# An antibody Fv against a DUF5329 protein

The starting design is an antibody Fv modeled on the DUF5329 domain-containing protein of a Solemya elarraichensis gill symbiont.

Target: MEQVLKKAVNFSALIIVSSASAGLQPAEQEAIDHLLNFVSQTDCKINRNGSYHDGPEAVAHIQKKYDYFKDKIGSAEEFIDYSATKSAMSGKYYLVQCGQEEPGTTREWLLDELGNYRSRKN

Starting design: VH: EVQLLESGGDLIQPGGSLRLSCAASGVTLSKYYMSWVRQAPGKGLEWVSIILDSGSTYYADSVKGRFTISRDNSKNTLYLQMHSLRAEDTAVYYCARSEDVRGLDVWGKGTTVTVSS VL: DIVMTQSPSFLSASVGDRVTITCRASQGIGFLLAWYQQKPGKAPKLLIQAAGRLQSGVPSRFSGSGSGTEFTLTISSLQPEDFATYYCQQHASVPLTFGQGTKVEIK

The two are predicted to dock like this:
């Protein structure tokens, strides 16, 4: 009994750490989680400063920036702006290339998916 | 432990050339942004140059056309090639690590460049 | 170029004092601002990034605030080891400009 409770408490502490986006409304957190999953599973390539990255590499980078900005992000739109739009230092927009199509910006790509997600939730 | 160690600072005449090195351990340099920052005697910090993880480079106006930042990924080493050195380039030169949006979280100990007749 | 202006350039204070240093950017940088501490003969040390996020191992008496163009570094109760020069730096766009520095000395 006691050992099960100790493991449950440790498990609960881990859950608390993973939801560290304080001040963010639950619906916005769900939208952000959706966008992260959307990027992680993409077959498209993400271009940052001239270098191409697959979905897992792209989401790892976006997650690092999200963790940096987490205290400042109050919406899925702000998540996109701060974490997944451009290299701050160079000013170069991140691009997404799907198959042989013309590259677009990751900003527009994720805003389109956010709109799709919100339409399905309504 | 991440460590950065600069070397190659020397006394040199105006117009001379010098190459600084920054050897890294505990980190893969090509995954980070790397900067050179200098500090003239009794003066403040001055950002000099940066190389991004992509290999893109940027320079302070005071060194453009004279300095070249580069790295050798196989040696995990950052370089600053300096040409046409001036008295104003006299400083301690630091290499330092960052990522996009993040501050310089690891610094070397510095190497001293003195440009004097 | 984004010009970073610190004030004051020099500050004399006693152990236990509350110290405030300001940094102003010539244009908006959001909260992409770092603070560094430098002691004589040593490399700078990152104290704060994201205008207010303390680095691991930095004492809680240090705090930062601000966004846009105006930022502050506060030491709530100055300790003997805090006598140093402090620099702000914007990391929003190249060139990654520093402020001129603020030297904090014991009174």

Heavy- and light-chain residues carry the prefixes H: and L:, and target residues have none. Numbering runs sequentially along each chain, without an antibody scheme.

CDR-H3, CDR-L1 and CDR-L2 meet a helical surface bearing Lys64, Lys65, Tyr68, Phe69 and Lys72. CDR-H1, CDR-H3 and CDR-L3 gather around the loop containing Met89, while CDR-H2 reaches Arg48 and Asn49. Each round mutates the best design so far, called the parent sequence. All structures and effects on binding are computed estimates, untested by experiment.

## CDR-H3 and the Met89 loop

Round 1 makes H:V101P. The valine rests against Lys65, Tyr68 and Phe69, and its backbone hydrogen-bonds to Tyr68. The variant comes out ahead in the prediction and becomes the parent sequence. Proline keeps the packing without that bond. Next door, H:Asp100 gains contact with Lys65 and exchanges a hydrogen bond to the Met89 backbone for one to Tyr94. Proline restricts backbone rotation, so it may hold the loop in a suitable shape.

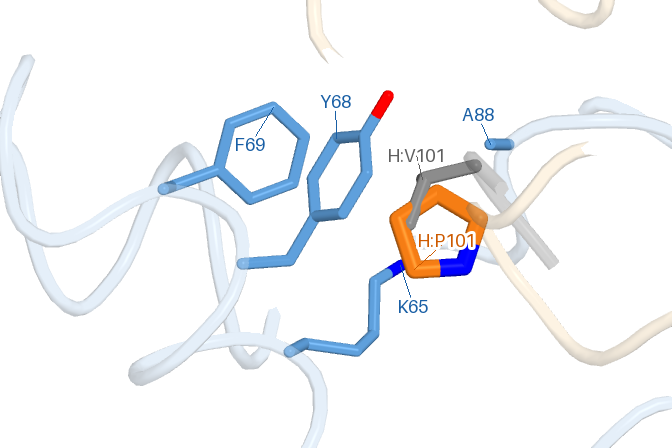
H:V101P, with the old side chain gray, the new one orange, and target residues Lys65, Tyr68, Phe69 and Ala88 blue. In every panel, a dashed line is a polar contact in that particular model; some don't hold up in repeat predictions, and the text doesn't count them.

Round 2 tries H:D53N/L:L96N, replacing an aspartate salt-bridged to Arg48 and a leucine lying against Met89. The pair underperforms badly in silico and is dropped. No reliable pose emerges. Losing either the charge pair or the hydrophobic contact could be responsible.

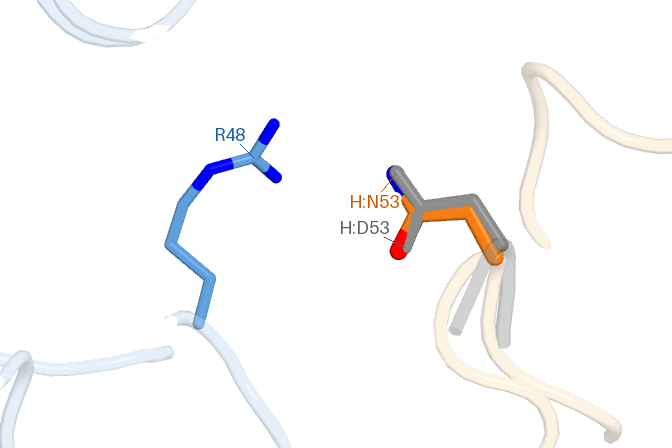
H:D53N near Arg48, with the variant laid onto the earlier design's pose.

In round 3, L:L96Y changes only the leucine touching Met89. It falls far behind in the prediction, so leucine stays. The model cannot place this variant with confidence, but tyrosine may be too bulky or polar for the site.

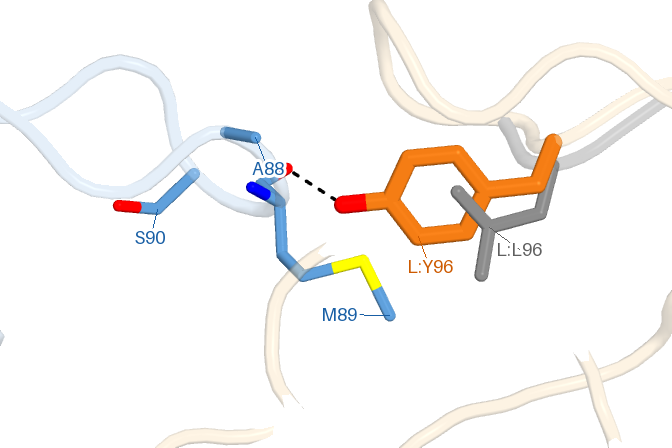
L:L96Y beside Ala88, Met89 and Ser90.

Round 4 introduces H:D100H. The aspartate forms a salt bridge with Lys65, touches His61, and hydrogen-bonds to Ser87, Tyr94 and the Ala88 backbone. Histidine underperforms by a wide margin in silico and is discarded. Its pose is uncertain, though a larger ring without negative charge probably cannot sustain this polar network.

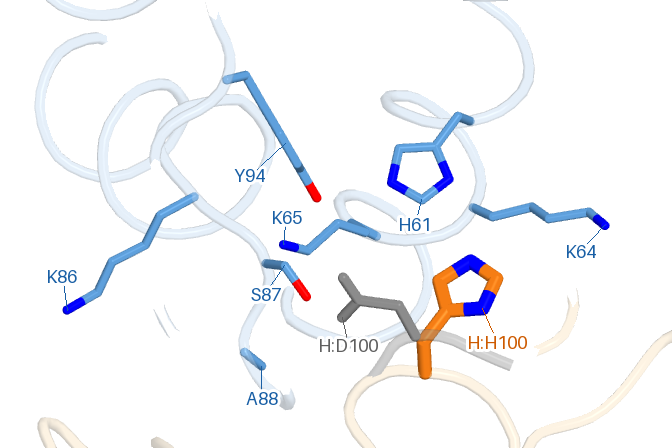
H:D100H among His61, Lys65, Ser87, Ala88 and Tyr94.

## Around Tyr68, Lys72 and Met89

Round 5 combines H:S56L/H:R102K. The serine hydrogen-bonds to the Asn49 backbone, while the arginine bonds to the Lys64 backbone and leans on Tyr68. This variant outperforms the parent sequence in silico, and both mutations are kept. Leucine now meets Lys92, and lysine retains the Tyr68 contact. Both old hydrogen bonds go, as does the one from H:Asp100 to Ser87, while L:Gln49 gains one to Tyr68. Packing along the hydrocarbon part of Lys92 may help, but neither mutation is tested alone.

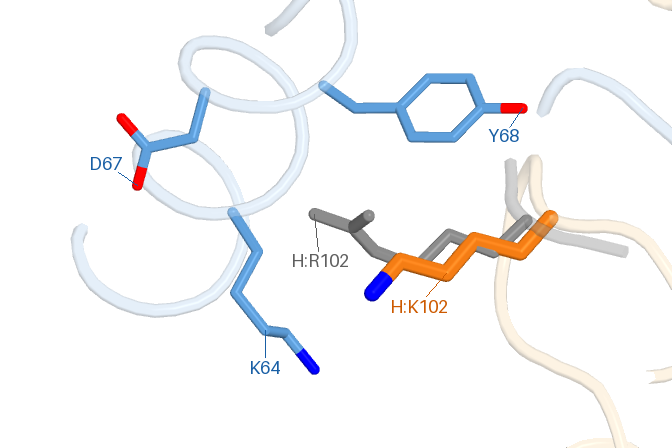
H:R102K beside Lys64, Asp67 and Tyr68.

Round 6 makes L:F31I, where the phenylalanine currently touches Lys72. Isoleucine comes out ahead in the prediction and is carried forward. It reaches Phe69 as well as Lys72, and L:Leu32 gains contact with Tyr68. Meanwhile L:Gln49 leaves Tyr68, and H:Tyr33 loses a hydrogen bond to Asn49. The smaller, branched side chain may fit more closely against the aromatic patch.

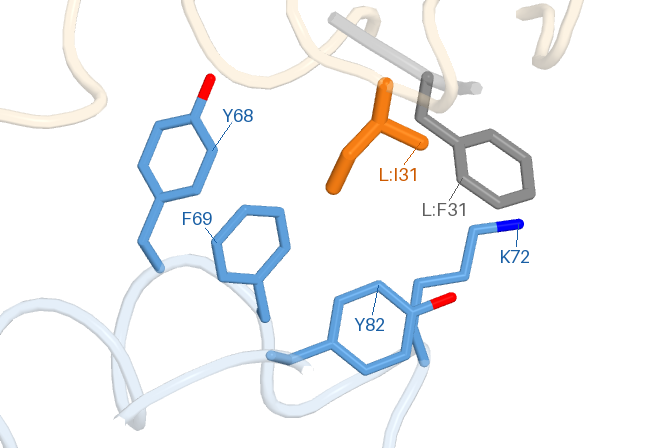
L:F31I with Tyr68, Phe69, Lys72 and Tyr82.

Round 7, H:D100S/L:L96Y, changes the aspartate paired with Lys65 and the leucine against Met89. In the prediction it lands far behind, and the parent sequence stands. There is no dependable pose. Serine presumably gives up the salt bridge, but L:L96Y was already costly alone, so serine's share is unknown.

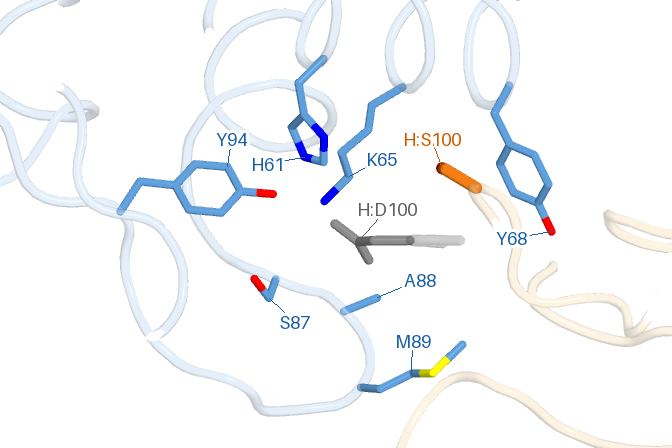
H:D100S near His61, Lys65, Ala88 and Tyr94, with the variant laid onto the earlier design's pose.

Round 8 tests H:Y33L/L:L96R, at positions that both contact Met89. It strongly underperforms in silico and is set aside. The complex again has no reliable arrangement. Placing a charge beside methionine is a plausible cause, as is removing the aromatic ring.

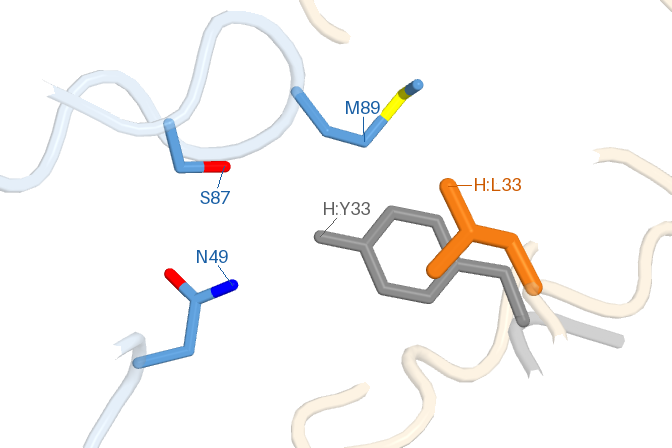
H:Y33L near Asn49, Ser87 and Met89.

Round 9 tests H:Y33W/L:G30D. The tyrosine lies against Met89, and the glycine has no consistent target contact. The pair comes out ahead in the prediction and joins the parent sequence. Tryptophan covers Ala88 and Met89, while aspartate forms a salt bridge with Lys72 and both touches and hydrogen-bonds to Tyr82. H:Asp100 regains its Ser87 bond and presses on Ala88, and L:Ala92 bonds to Met89 backbone to backbone. The broader ring and the new charge pair may both contribute.

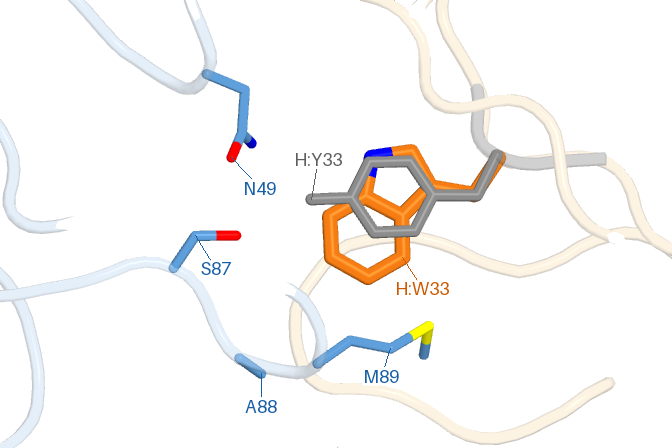
H:Y33W with Asn49, Ser87, Ala88 and Met89.

## CDR-H2 and the light-chain loops

Round 10 makes H:Y58V/L:L32M. The tyrosine contacts Ser90, and the leucine sits against Tyr68 and Phe69. The variant underperforms in silico and is not kept. Methionine preserves the aromatic contacts, but valine has no lasting partner, and the bond from L:Ala92 to Met89 disappears. Reduced support for the Met89 loop may explain the result.

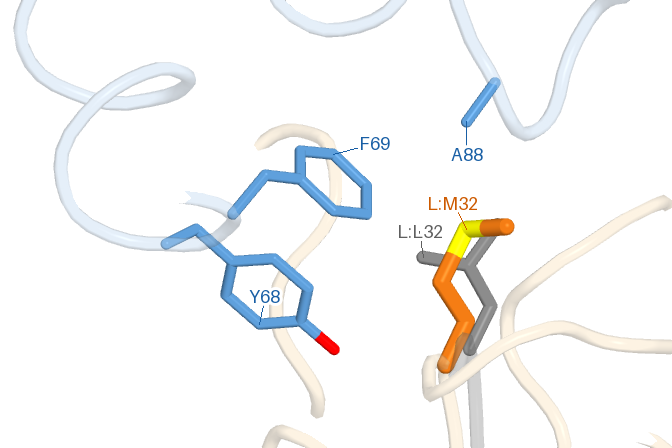
L:L32M beside Tyr68, Phe69 and Ala88.

In round 11, L:A50M replaces an alanine that touches Tyr68 and hydrogen-bonds to it through the backbone. The prediction puts it far behind, so alanine remains. Methionine reaches Tyr68 and Phe69, but the backbone bond is lost and L:Leu32 loses contact with Tyr68. Despite new hydrogen bonds elsewhere, the longer side chain probably disturbs how Tyr68 is seated.

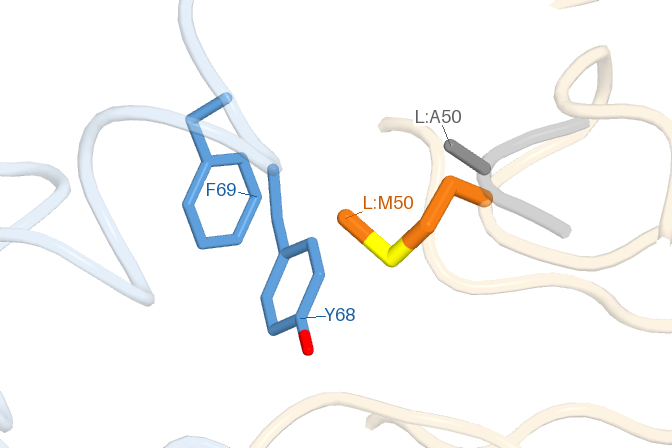
L:A50M against Tyr68 and Phe69.

Round 12 pairs H:D53T/L:I31L. The aspartate bridges to Arg48, and the isoleucine now touches Tyr68, Phe69 and Lys72. This combination greatly underperforms in silico and is dropped. Threonine makes no stable contact. Leucine packs only against Lys72, though its backbone bonds to Tyr68. The missing salt bridge and the reduced aromatic contact are both plausible causes.

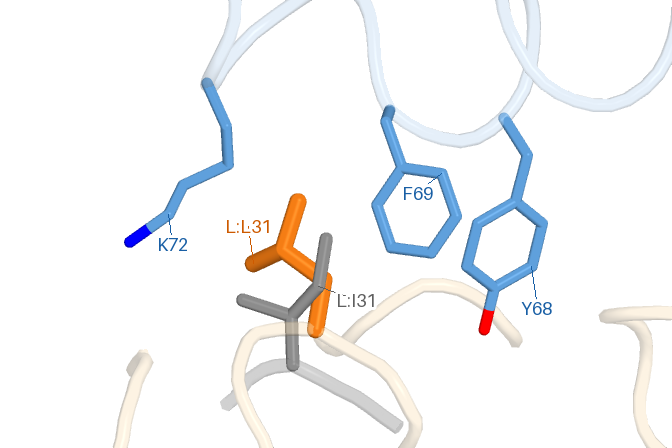
L:I31L with Tyr68, Phe69 and Lys72.

Round 13 tries H:L52I/H:K102R, whose original residues touch Asn49 and Tyr68 respectively. It comes out behind in the prediction, leaving the parent sequence unchanged. Both contacts persist, and arginine recovers its bond to the Lys64 backbone. However, H:Tyr58 shifts from Ser90 to Met89, H:Asp100 stops packing against Ala88, and L:Ala92 loses its Met89 bond. These indirect changes may outweigh the restored bond.

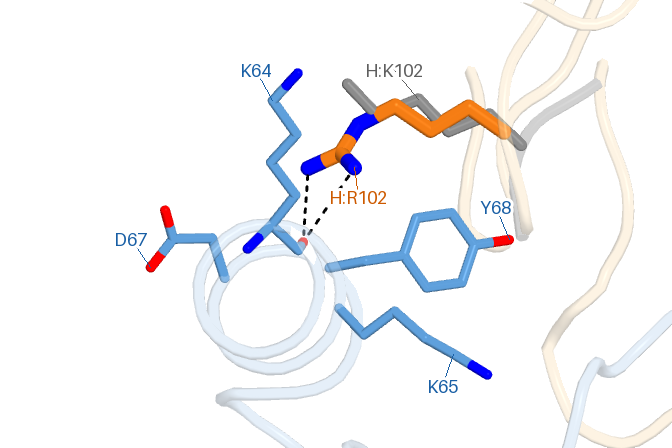
H:K102R near Lys64, Lys65, Asp67 and Tyr68.

Round 14 introduces H:I50V/L:R53S. The isoleucine only grazes Met89, while the arginine rests on Tyr68 and bonds to its backbone. The variant runs about level in silico and is not adopted. Valine settles against Met89, and serine has no regular target contact. A gain may offset a loss, or neither may matter much.

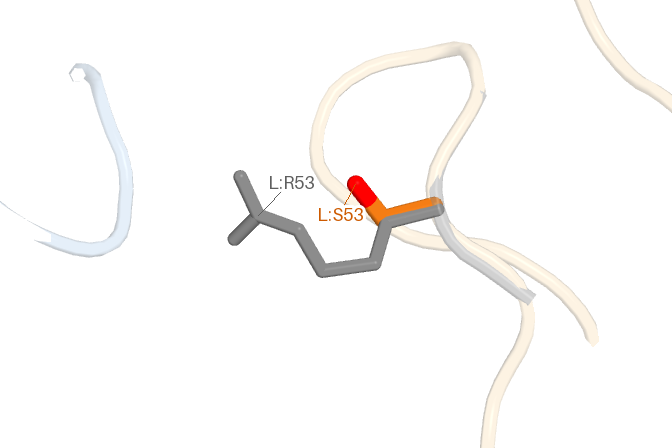
L:R53S, with the old binder laid onto the new pose and no target residue close enough to draw.

Round 15 makes L:S93Y at a serine that just brushes Met89. The prediction is essentially unchanged, and serine stays. Tyrosine also makes only marginal contact, which suggests that its ring adds little to the interface.

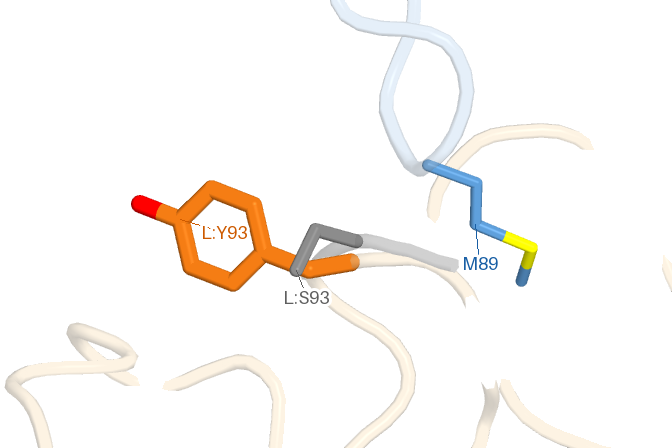
L:S93Y near Met89.

Round 16 combines H:S54P/L:A50L. The serine touches Asn49 and bonds to its backbone, and the alanine holds Tyr68 through packing and a backbone hydrogen bond. The pair comes out far behind in the prediction and is discarded. Proline contacts Ser51 instead, leucine still touches Tyr68, and both hydrogen bonds vanish. L:Leu32 loses Tyr68 as it did in round 11, again suggesting crowding, although proline may add its own cost.

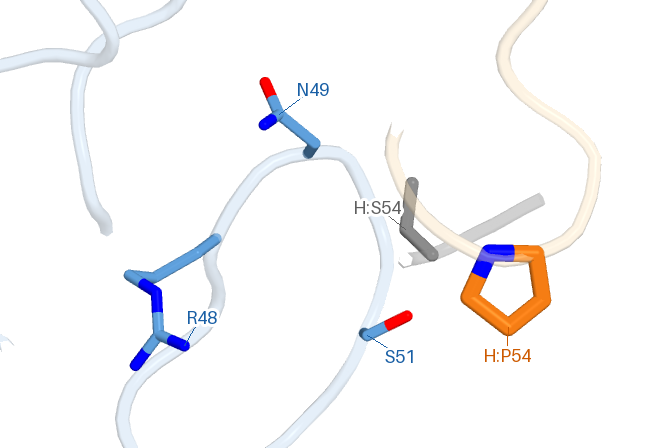
H:S54P with Arg48, Asn49 and Ser51.

## The whole interface

The best design is the one from round 9, carrying H:Y33W/H:S56L/H:V101P/H:R102K/L:G30D/L:F31I. It far outperforms the starting design in silico, and its interface is modeled with confidence.

Final design: VH: EVQLLESGGDLIQPGGSLRLSCAASGVTLSKYWMSWVRQAPGKGLEWVSIILDSGLTYYADSVKGRFTISRDNSKNTLYLQMHSLRAEDTAVYYCARSEDPKGLDVWGKGTTVTVSS VL: DIVMTQSPSFLSASVGDRVTITCRASQGIDILLAWYQQKPGKAPKLLIQAAGRLQSGVPSRFSGSGSGTEFTLTISSLQPEDFATYYCQQHASVPLTFGQGTKVEIK

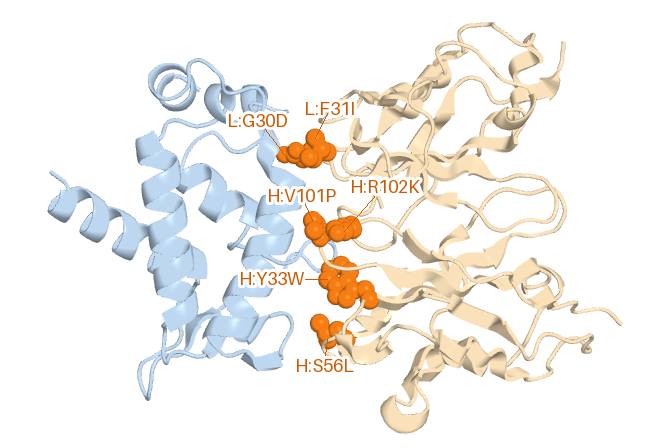
The final complex, with the target pale blue, the binder pale orange, and side chains that differ from the start as orange spheres.

The predictions favor acidic side chains facing the target's basic ones. H:Asp100, paired with Lys65 within a hydrogen-bond network, has the most direct support. H:Asp53 at Arg48 and L:Asp30 at Lys72 are supported only by paired mutations, and H:Glu99 at Lys64 is never varied.

Around Tyr68 and Phe69, they favor compact nonpolar residues: H:Pro101, L:Ile31, L:Leu32 and the small L:Ala50. Along the Met89 loop, the preferred combination is aliphatic L:Leu96 and H:Leu56 with aromatic H:Trp33 and H:Tyr58, though only L:Leu96 is probed alone.

On this computed evidence, avoid enlarging L:Ala50, replacing L:Leu96 with bulky or polar residues, or removing the charge from H:Asp100 and probably H:Asp53. Even conservative mutations deserve care when they disturb contacts along the Met89 loop.